Student: The target is an IDEAL domain-containing protein from Bacillaceae, possibly just one domain of it: MALQVGDWVYCVNVHQHTFGWLGFIEWIRPPECSVIFVRTRSNQPTRQERRMLLRYLEPAGIEGDWTSSELDVLINLALDTRDEEWFRDLIRRKGSDWVGNAL

The starting design is a 91-residue minibinder: NNLPGETEEEIERRLNEKVRLIAQAMEEGKSPEEITKLGKASLENFRPSDKLKIFPRLRRVMSPEQWAKLMQIFAEGGKDSRPEVKKIFLQ

This is the structural model for those sequences.
């Protein structure tokens, strides 16, 4: 899985003072990139740009399925922004992918 | 829809910028009205598949307490017109 600009990443090189920090990639110029870090290892807010090798980074994955209440909030936002296409996508997800939703 | 001529890389950068701005506004204690306005504005000019990425990313960068508060703010905003819009969409 190749990293891309905009990906959320953790620095995984233990020798960097940014080890364990969370950021996103601003630009890539292989084998290097620029990361804008937004959270420290202790989850404190920061805003620091660092250039480093791509191999120092691992993707910060996205968690799994939304809860029913989270889907309801997203559906409400689709209604509030008049986004019919998004609304229909969200309704499909709620109806087909959320088994616990009916209970 | 995305902005005209955007590359996938530019779309991802713009998504992450919106995530950062919303998370920062919550950390700063902005009012529910300001957060609602920012949230709606932050969804502009994205296709549905990209809009779906914003909230998982917000959950990742926010504390559980701030995430729950954000969800409550979004549930409350704009609710008076939702029944009418839902009717129109489901015709």
């Amino acid at each position: 899985m190749a990293l891309q600009v905009g990906d959320w990443v953790y620095c995984v090189n233990v020798h960097q003072h940014t080890f364990g920090w969370l950021g996103f990639i601003e630009w890539i110029r292989p084998p290097e990139c620029s990361v804008i870090f937004v959270r420290t290892r202790s989850n404190q807010p920061t805003r620091q740009e660092r250039r480093m090798l791509l191999r120092y980074l691992e993707p910060a994955g996205i968690e799994g399925d939304w809860t029913s209440s989270e889907l309801d909030v997203l559906i409400n936002l689709a209604l509030d922004t008049r986004d019919e296409e998004w609304f229909r996508d969200l309704i499909r997800r709620k109806g087909s992918d959320w088994v616990g939703n009916a209970l | 829809n995305n902005l005209p001529g955007e590359t996938e890389e530019e779309i991802e950068r713009r998504l992450n910028e919106k995530v950062r701005l919303i998370a920062q506004a919550m950390e700063e204690g902005k009012s529910p009205e300001e957060i609602t306005k920012l949230g709606k504005a932050s969804l502009e000019n994205f296709r549905p598949s990209d809009k779906l990425k914003i909230f998982p990313r917000l959950r990742r960068v926010m504390s559980p307490e701030q995430w729950a508060k954000l969800m409550q703010i979004f549930a409350e905003g704009g609710k008076d017109s939702r029944p009418e819009v839902k009717k129109i969409f489901l015709q």

What is the site like?

Tutor: The target's strands present W8, Y10, F24, V38 and R39, with R47 on a loop. Its helices contribute L74, L77, L79, W86 and F87, while loops add W66 and the acidic E63, D80 and D83. All structures and binding outcomes here are computed, not measured.

Student: True or false: P48Y+R60E in the binder strengthens binding.

Tutor: False; predicted binding is essentially unchanged. These helix 3 changes replace a proline with an aromatic residue and reverse a charge. Neither design has a reliable placement on the target, so there are no contacts to compare. The starting design remains the incumbent, our best so far.

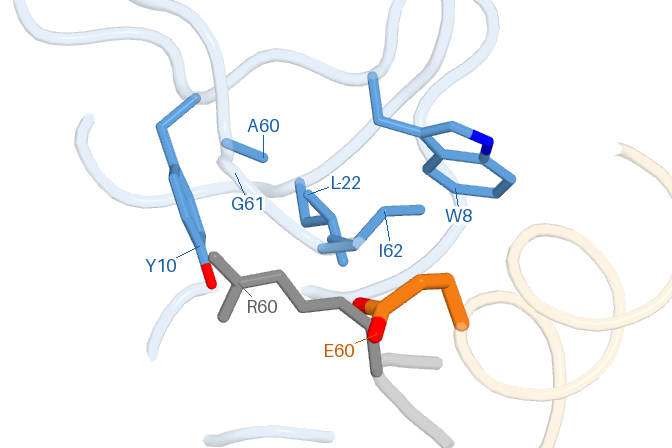
R60E is shown with target W8, Y10, L22 and I62, the old side chain in gray, the new in orange and target residues in blue. Dashes in these pictures mark polar contacts in a single prediction; a bond that most other predictions lack is treated as absent in the text.

Student: Suppose P48F+R59K were introduced. What would happen to binding?

Tutor: Probably little change, according to the prediction. Helix 3 gains a different ring at 48 and keeps a positive charge at 59, but how the binder docks is still uncertain.

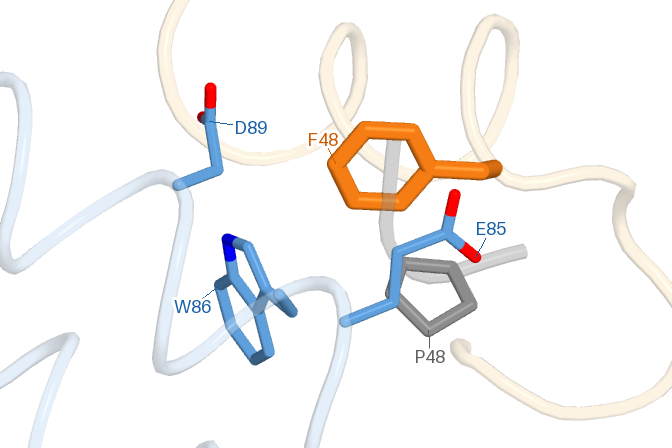
P48F is shown with target E85, W86 and D89.

Student: Does E12S+N16K compromise recognition of the target?

Tutor: No, modelled recognition is about the same. Removing an acid and adding a lysine makes helix 1 more positive, without yielding a trustworthy binding arrangement.

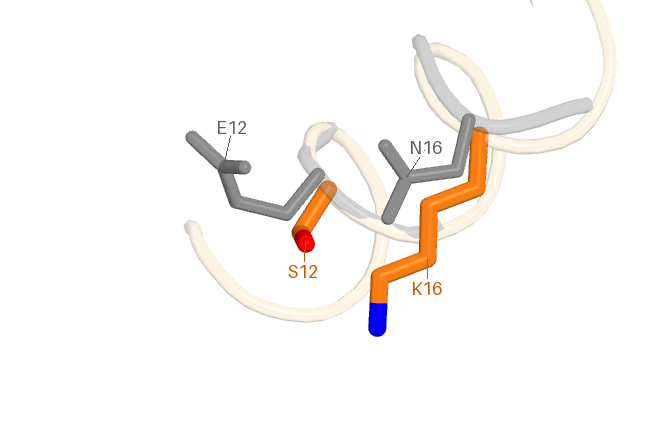
E12S+N16K is shown with the old binder laid onto the new pose and no target residue close enough to draw.

Student: Claim: the K51Q mutant binds better than the incumbent. Agree or disagree?

Tutor: Disagree; it is predicted to bind worse. A neutral amide replaces a positive charge on helix 3. That charge may be useful, but with both placements uncertain, no contact accounts for the loss. K51 stays.

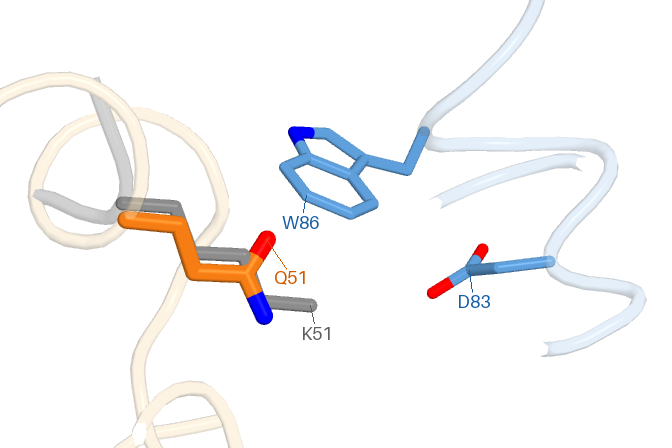
K51Q is shown with target D83 and W86.

Student: If the binder carried N16V+F89Y, would binding get stronger?

Tutor: No, it is expected to stay about the same. Helix 1 trades an amide for a small hydrophobic group, and the ring on helix 5 gains a hydroxyl. The docking remains unresolved, and the starting design stands.

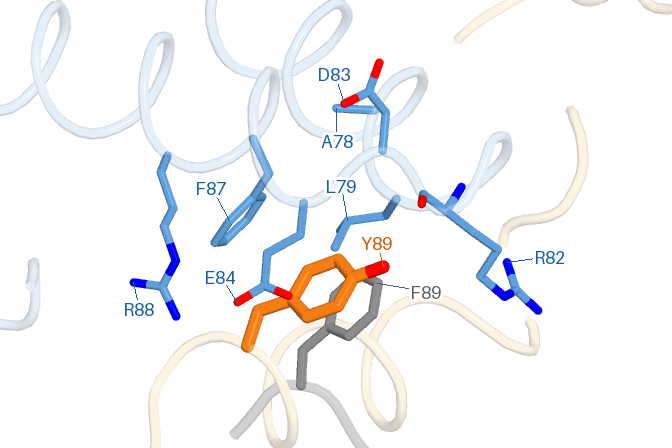
F89Y is shown with target L79, R82, D83, E84 and F87.

Student: True or false: R20L strengthens binding.

Tutor: True, predicted binding improves greatly, and this mutant becomes the incumbent. The binder now has a credible placement, with L20 on helix 1 resting against target F24 and V38. A plausible reading is that this hydrophobic strand surface suits a nonpolar side chain far better than arginine, whose charge is costly to bury and might be repelled by target R47.

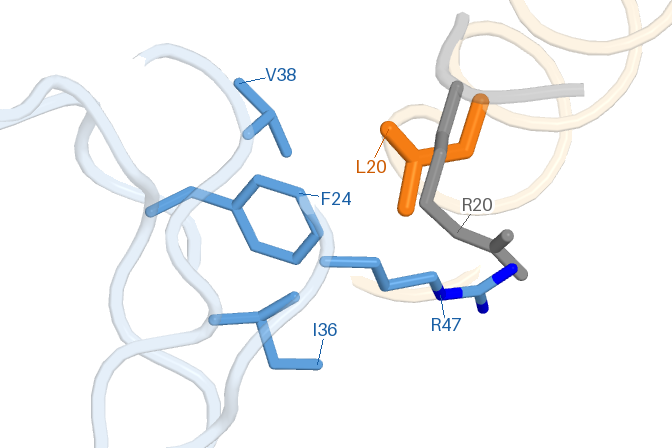
R20L is shown with target F24, I36, V38 and R47.

Student: Suppose R13Y+F89V were added. What would happen?

Tutor: Binding is predicted to weaken sharply, so neither change is kept. On helix 1, R13 touches target V5 and hydrogen-bonds to the backbone of E26. Tyrosine loses that bond, though it lies against target V5, F24, E26 and I36. On helix 5, F89 meets target L79, R82, D83, E84 and F87, and its backbone bonds to R88; valine retains only L79 and F87. Contacts also shift elsewhere, with binder V19 leaving target W8, so the blame cannot be assigned to either change alone.

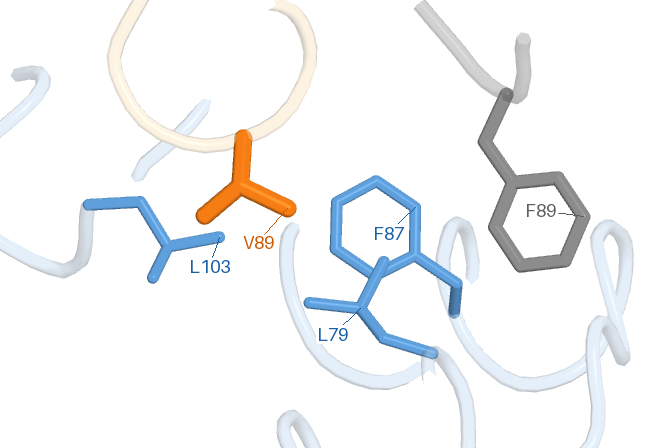
F89V is shown with target L79, F87 and L103, the old binder laid onto the new pose.

Student: Does K40H+V61M compromise recognition?

Tutor: No, computed recognition improves, and both changes join the incumbent. On helix 2, histidine lies against target D80 and T81, just as lysine does. On helix 3, methionine preserves valine's contacts with target W8 and V38 and its backbone hydrogen bond to R39, and now also nestles against R39. Binder R82 picks up target D80 as well. The longer methionine may fill the strand surface better, though its effect is not isolated.

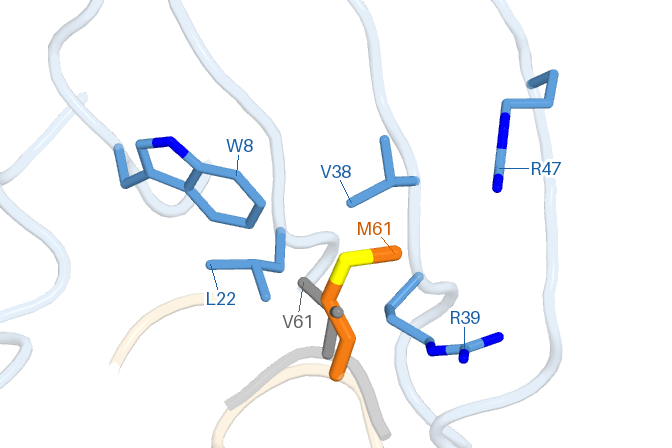
V61M is shown with target W8, V38 and R39.

Student: Claim: the G78K mutant beats the incumbent. Agree or disagree?

Tutor: Disagree; the two are predicted to be about equal. This loop glycine only grazes target D80, whereas lysine leans on it and forms a backbone hydrogen bond. However, binder R82 loses its close fit with the same aspartate, so gain and loss may cancel. G78 stays.

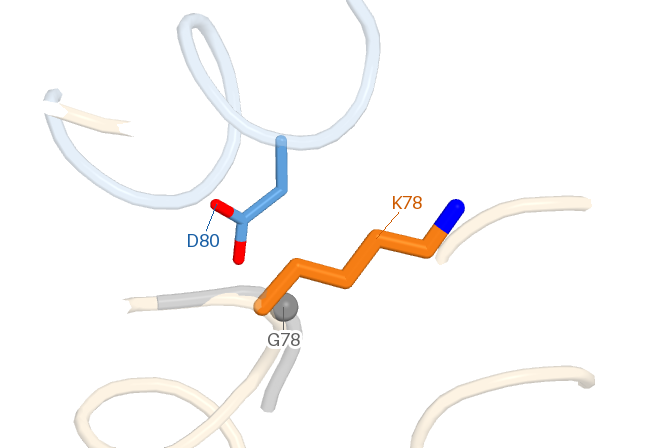
G78K is shown with target D80.

Student: If the binder carried F89N, would binding get stronger?

Tutor: No, modelled binding stays about the same, and F89 is retained. Asparagine gives up the ring's whole patch around target L79 and F87 and touches D97 instead. Meanwhile, binder S81 gains a backbone hydrogen bond to target R82, and binder P83 meets target L79 and R82. Helix 5 seems to compensate by resettling. This suggests that losing the ring does not by itself explain R13Y+F89V.

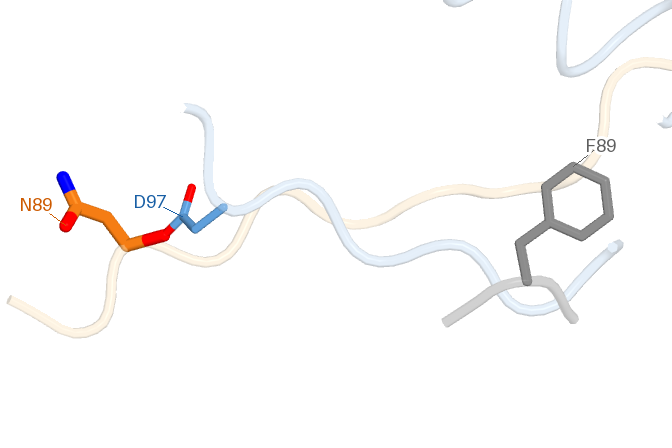
F89N is shown with target D97, the old binder laid onto the new pose.

Student: True or false: E27D+L52M strengthens binding.

Tutor: True, predicted binding improves, and both are carried forward. On helix 3, L52 reaches target W66 and R93; methionine keeps those and adds L74, W86 and L90. On helix 1, the shorter D27 still touches target P45 and forms a salt bridge with R39, but loses glutamate's bridge to R47. A flexible methionine fitting among hydrophobic residues is an appealing explanation, but the result belongs to the pair.

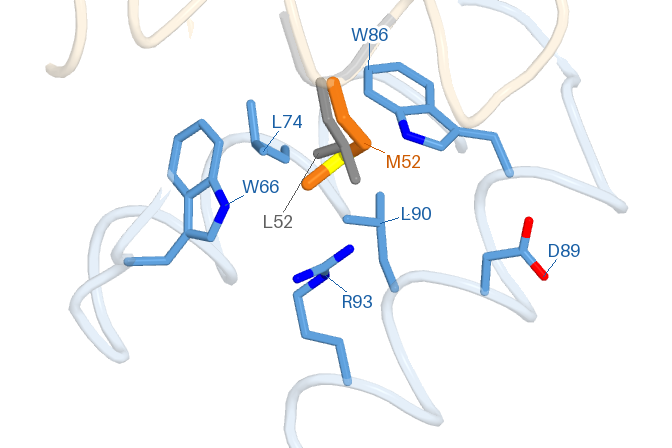
L52M is shown with target W66, L74, W86, L90 and R93.

Student: Suppose E12S+R60F were introduced. What would happen?

Tutor: Binding would probably weaken, by the prediction, so the incumbent holds. Position 12 hardly reaches target V5 and G6 with either side chain. Binder R60 lies along target L22, A60 and I62, hydrogen-bonding to Y10 and the backbones of A60 and G61. Phenylalanine covers similar ground without those bonds, and binder D27 slips off target P45. A rigid ring may suit this partly polar spot poorly, though E12S could contribute.

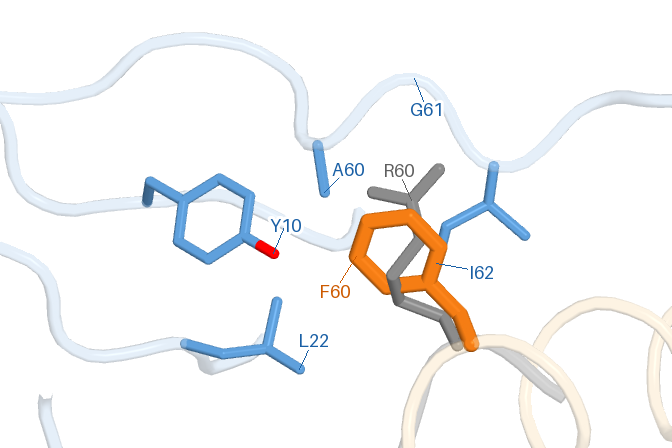
R60F is shown with target Y10, L22, A60, G61 and I62.

Student: Does R60L+M61A compromise recognition?

Tutor: No, predicted recognition is essentially unaffected, and the incumbent stays. Leucine loses arginine's hydrogen bonds and touches target W8 and A60. Alanine lets go of target V38 but keeps W8 and the backbone bond to R39. Elsewhere, binder R59 loses its bonds to the target backbone, while binder D27 gains a salt bridge to target R47 and binder Q66 a hydrogen bond to target R39. Those gains may compensate, so the bonds made by R60 appear replaceable.

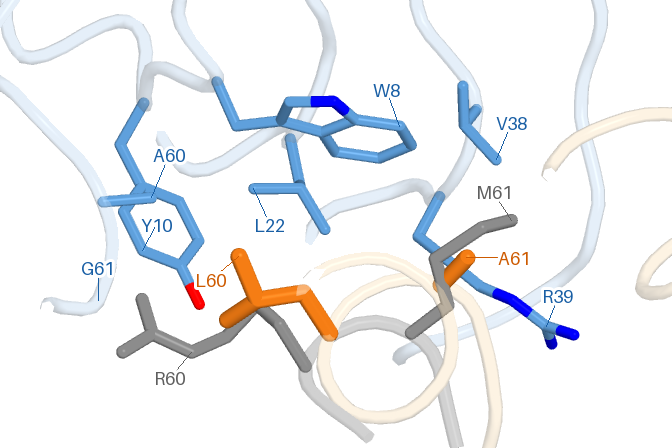
R60L+M61A is shown with target W8, Y10, V38, R39 and A60.

Student: Claim: S81N+F89N makes a better binder than the incumbent. Agree or disagree?

Tutor: Disagree; computed binding is about equal, and neither is adopted. On helix 5, S81 just brushes target R82, while N81 makes a backbone hydrogen bond to it. N89 leaves the phenylalanine's patch and scarcely reaches target D97. Binder P83 again meets target L79 and R82, suggesting much the same adjustment as with F89N alone.

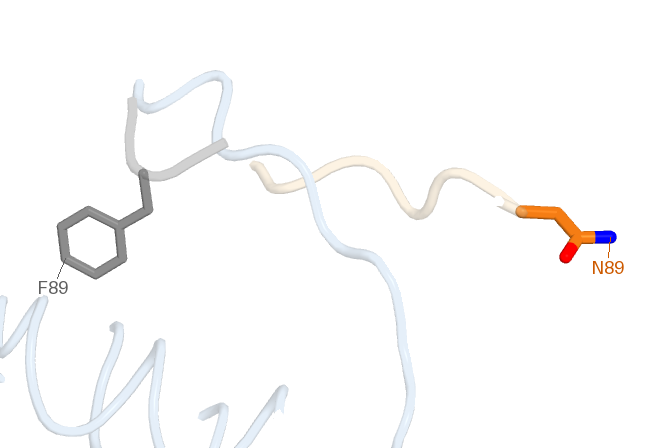
F89N is shown with the old binder laid onto the new pose and no target residue close enough to draw.

Student: If the binder carried L43M, would binding get stronger?

Tutor: No, it is expected to weaken instead, so L43 stays. This helix 2 leucine sits against target L77 and W86. Methionine keeps W86 but exchanges L77 for the more polar T81, and binder R13 loses touch with target V5. Leucine's branched shape probably fits this hydrophobic spot better.

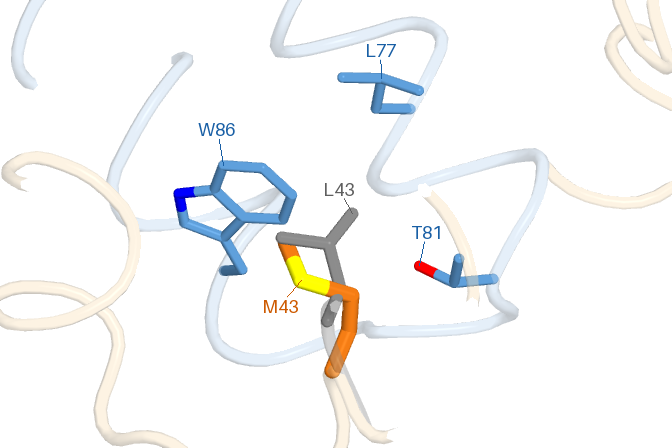
L43M is shown with target L77, T81 and W86.

Student: True or false: F55W+P56G strengthens binding.

Tutor: False; predicted binding hardly moves, and the incumbent remains. On helix 3, tryptophan meets the same target residues as phenylalanine: W66, L74, L77 and W86. Proline rests on target E63, G64 and W66, whereas glycine only skims I62 and W66. Binder R59 and W67 now close in on target W66, perhaps making up the difference.

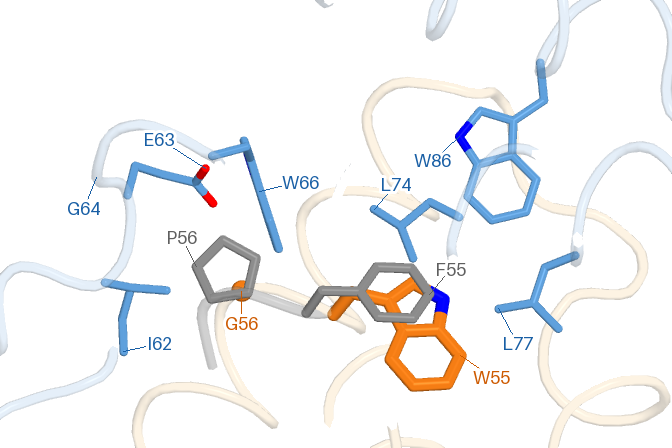
F55W+P56G is shown with target E63, G64, W66, L74, L77 and W86.

Student: Suppose the binder took on R60Y+V85I. What would happen?

Tutor: Modelled binding weakens, so both are dropped. Tyrosine keeps arginine's hydrogen bonds to target Y10 and the A60 backbone but loses the one to G61. On helix 5, isoleucine touches target L79 and R82, as valine does. Both mutants with a ring at 60 fare worse while the one with leucine holds level, which hints at a problem of shape more than of lost bonds. Each carries a second change, however.

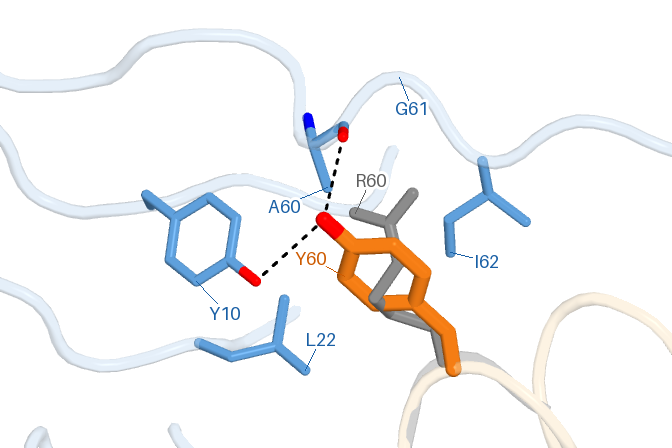
R60Y is shown with target Y10, L22, A60, G61 and I62.

Student: Does L20V compromise recognition?

Tutor: No, recognition is predicted to be about the same, and L20 stays. In the incumbent, leucine touches target F24, V38 and R47; valine reaches only F24. The large gain from R20L therefore seems to come from replacing arginine with something nonpolar beside target F24, more than from leucine's exact reach.

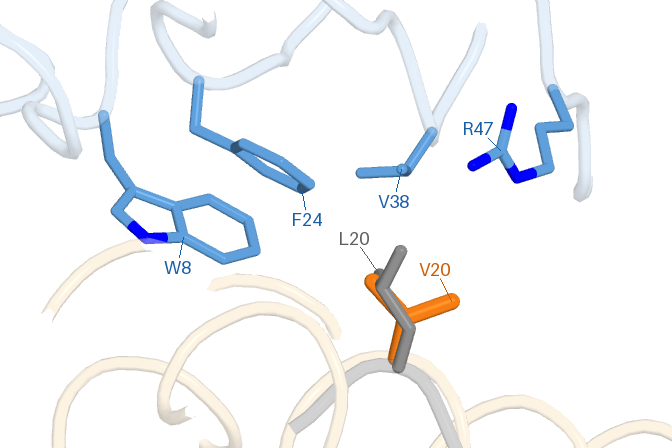
L20V is shown with target W8, F24, V38 and R47.

Student: Which design comes out best overall?

Tutor: The one carrying R20L+E27D+K40H+L52M+V61M. It has a confidently modelled interface and is predicted to bind far better than the start. Its sequence is: NNLPGETEEEIERRLNEKVLLIAQAMDEGKSPEEITKLGHASLENFRPSDKMKIFPRLRRMMSPEQWAKLMQIFAEGGKDSRPEVKKIFLQ

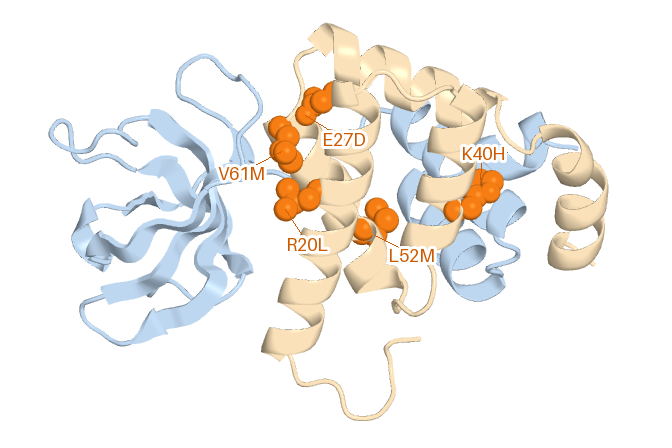
The whole final complex is shown with the target in pale blue, the binder in pale orange and side chains that differ from the start as orange spheres.

Student: So what does this target want from a binder?

Tutor: The predictions favor covering two hydrophobic surfaces. At the strand surface around target W8, F24 and V38, the clearest preference is a nonpolar side chain at binder position 20, either leucine or valine. Binder M61 sits there too, though its gain comes together with H40, and alanine is tolerated alongside R60L. Around target W66, L74, L77 and W86, the favored binder has leucine at 43, an aromatic ring at 55 and methionine at 52, whose gain is shared with D27.

Polar contacts surround these patches. In the final model, binder R13, D27 and K51 form salt bridges with target E26, R39 and D83, respectively, and binder R60 hydrogen-bonds to target Y10 and loop backbone. Helix 5 appears adaptable, since asparagine can replace F89 despite the ring's broad contact.

The predictions argue against arginine at 20, glutamine at 51 and methionine at 43. They also strongly disfavor the R13Y+F89V pair and, on the evidence of paired changes only, suggest avoiding an aromatic ring at 60.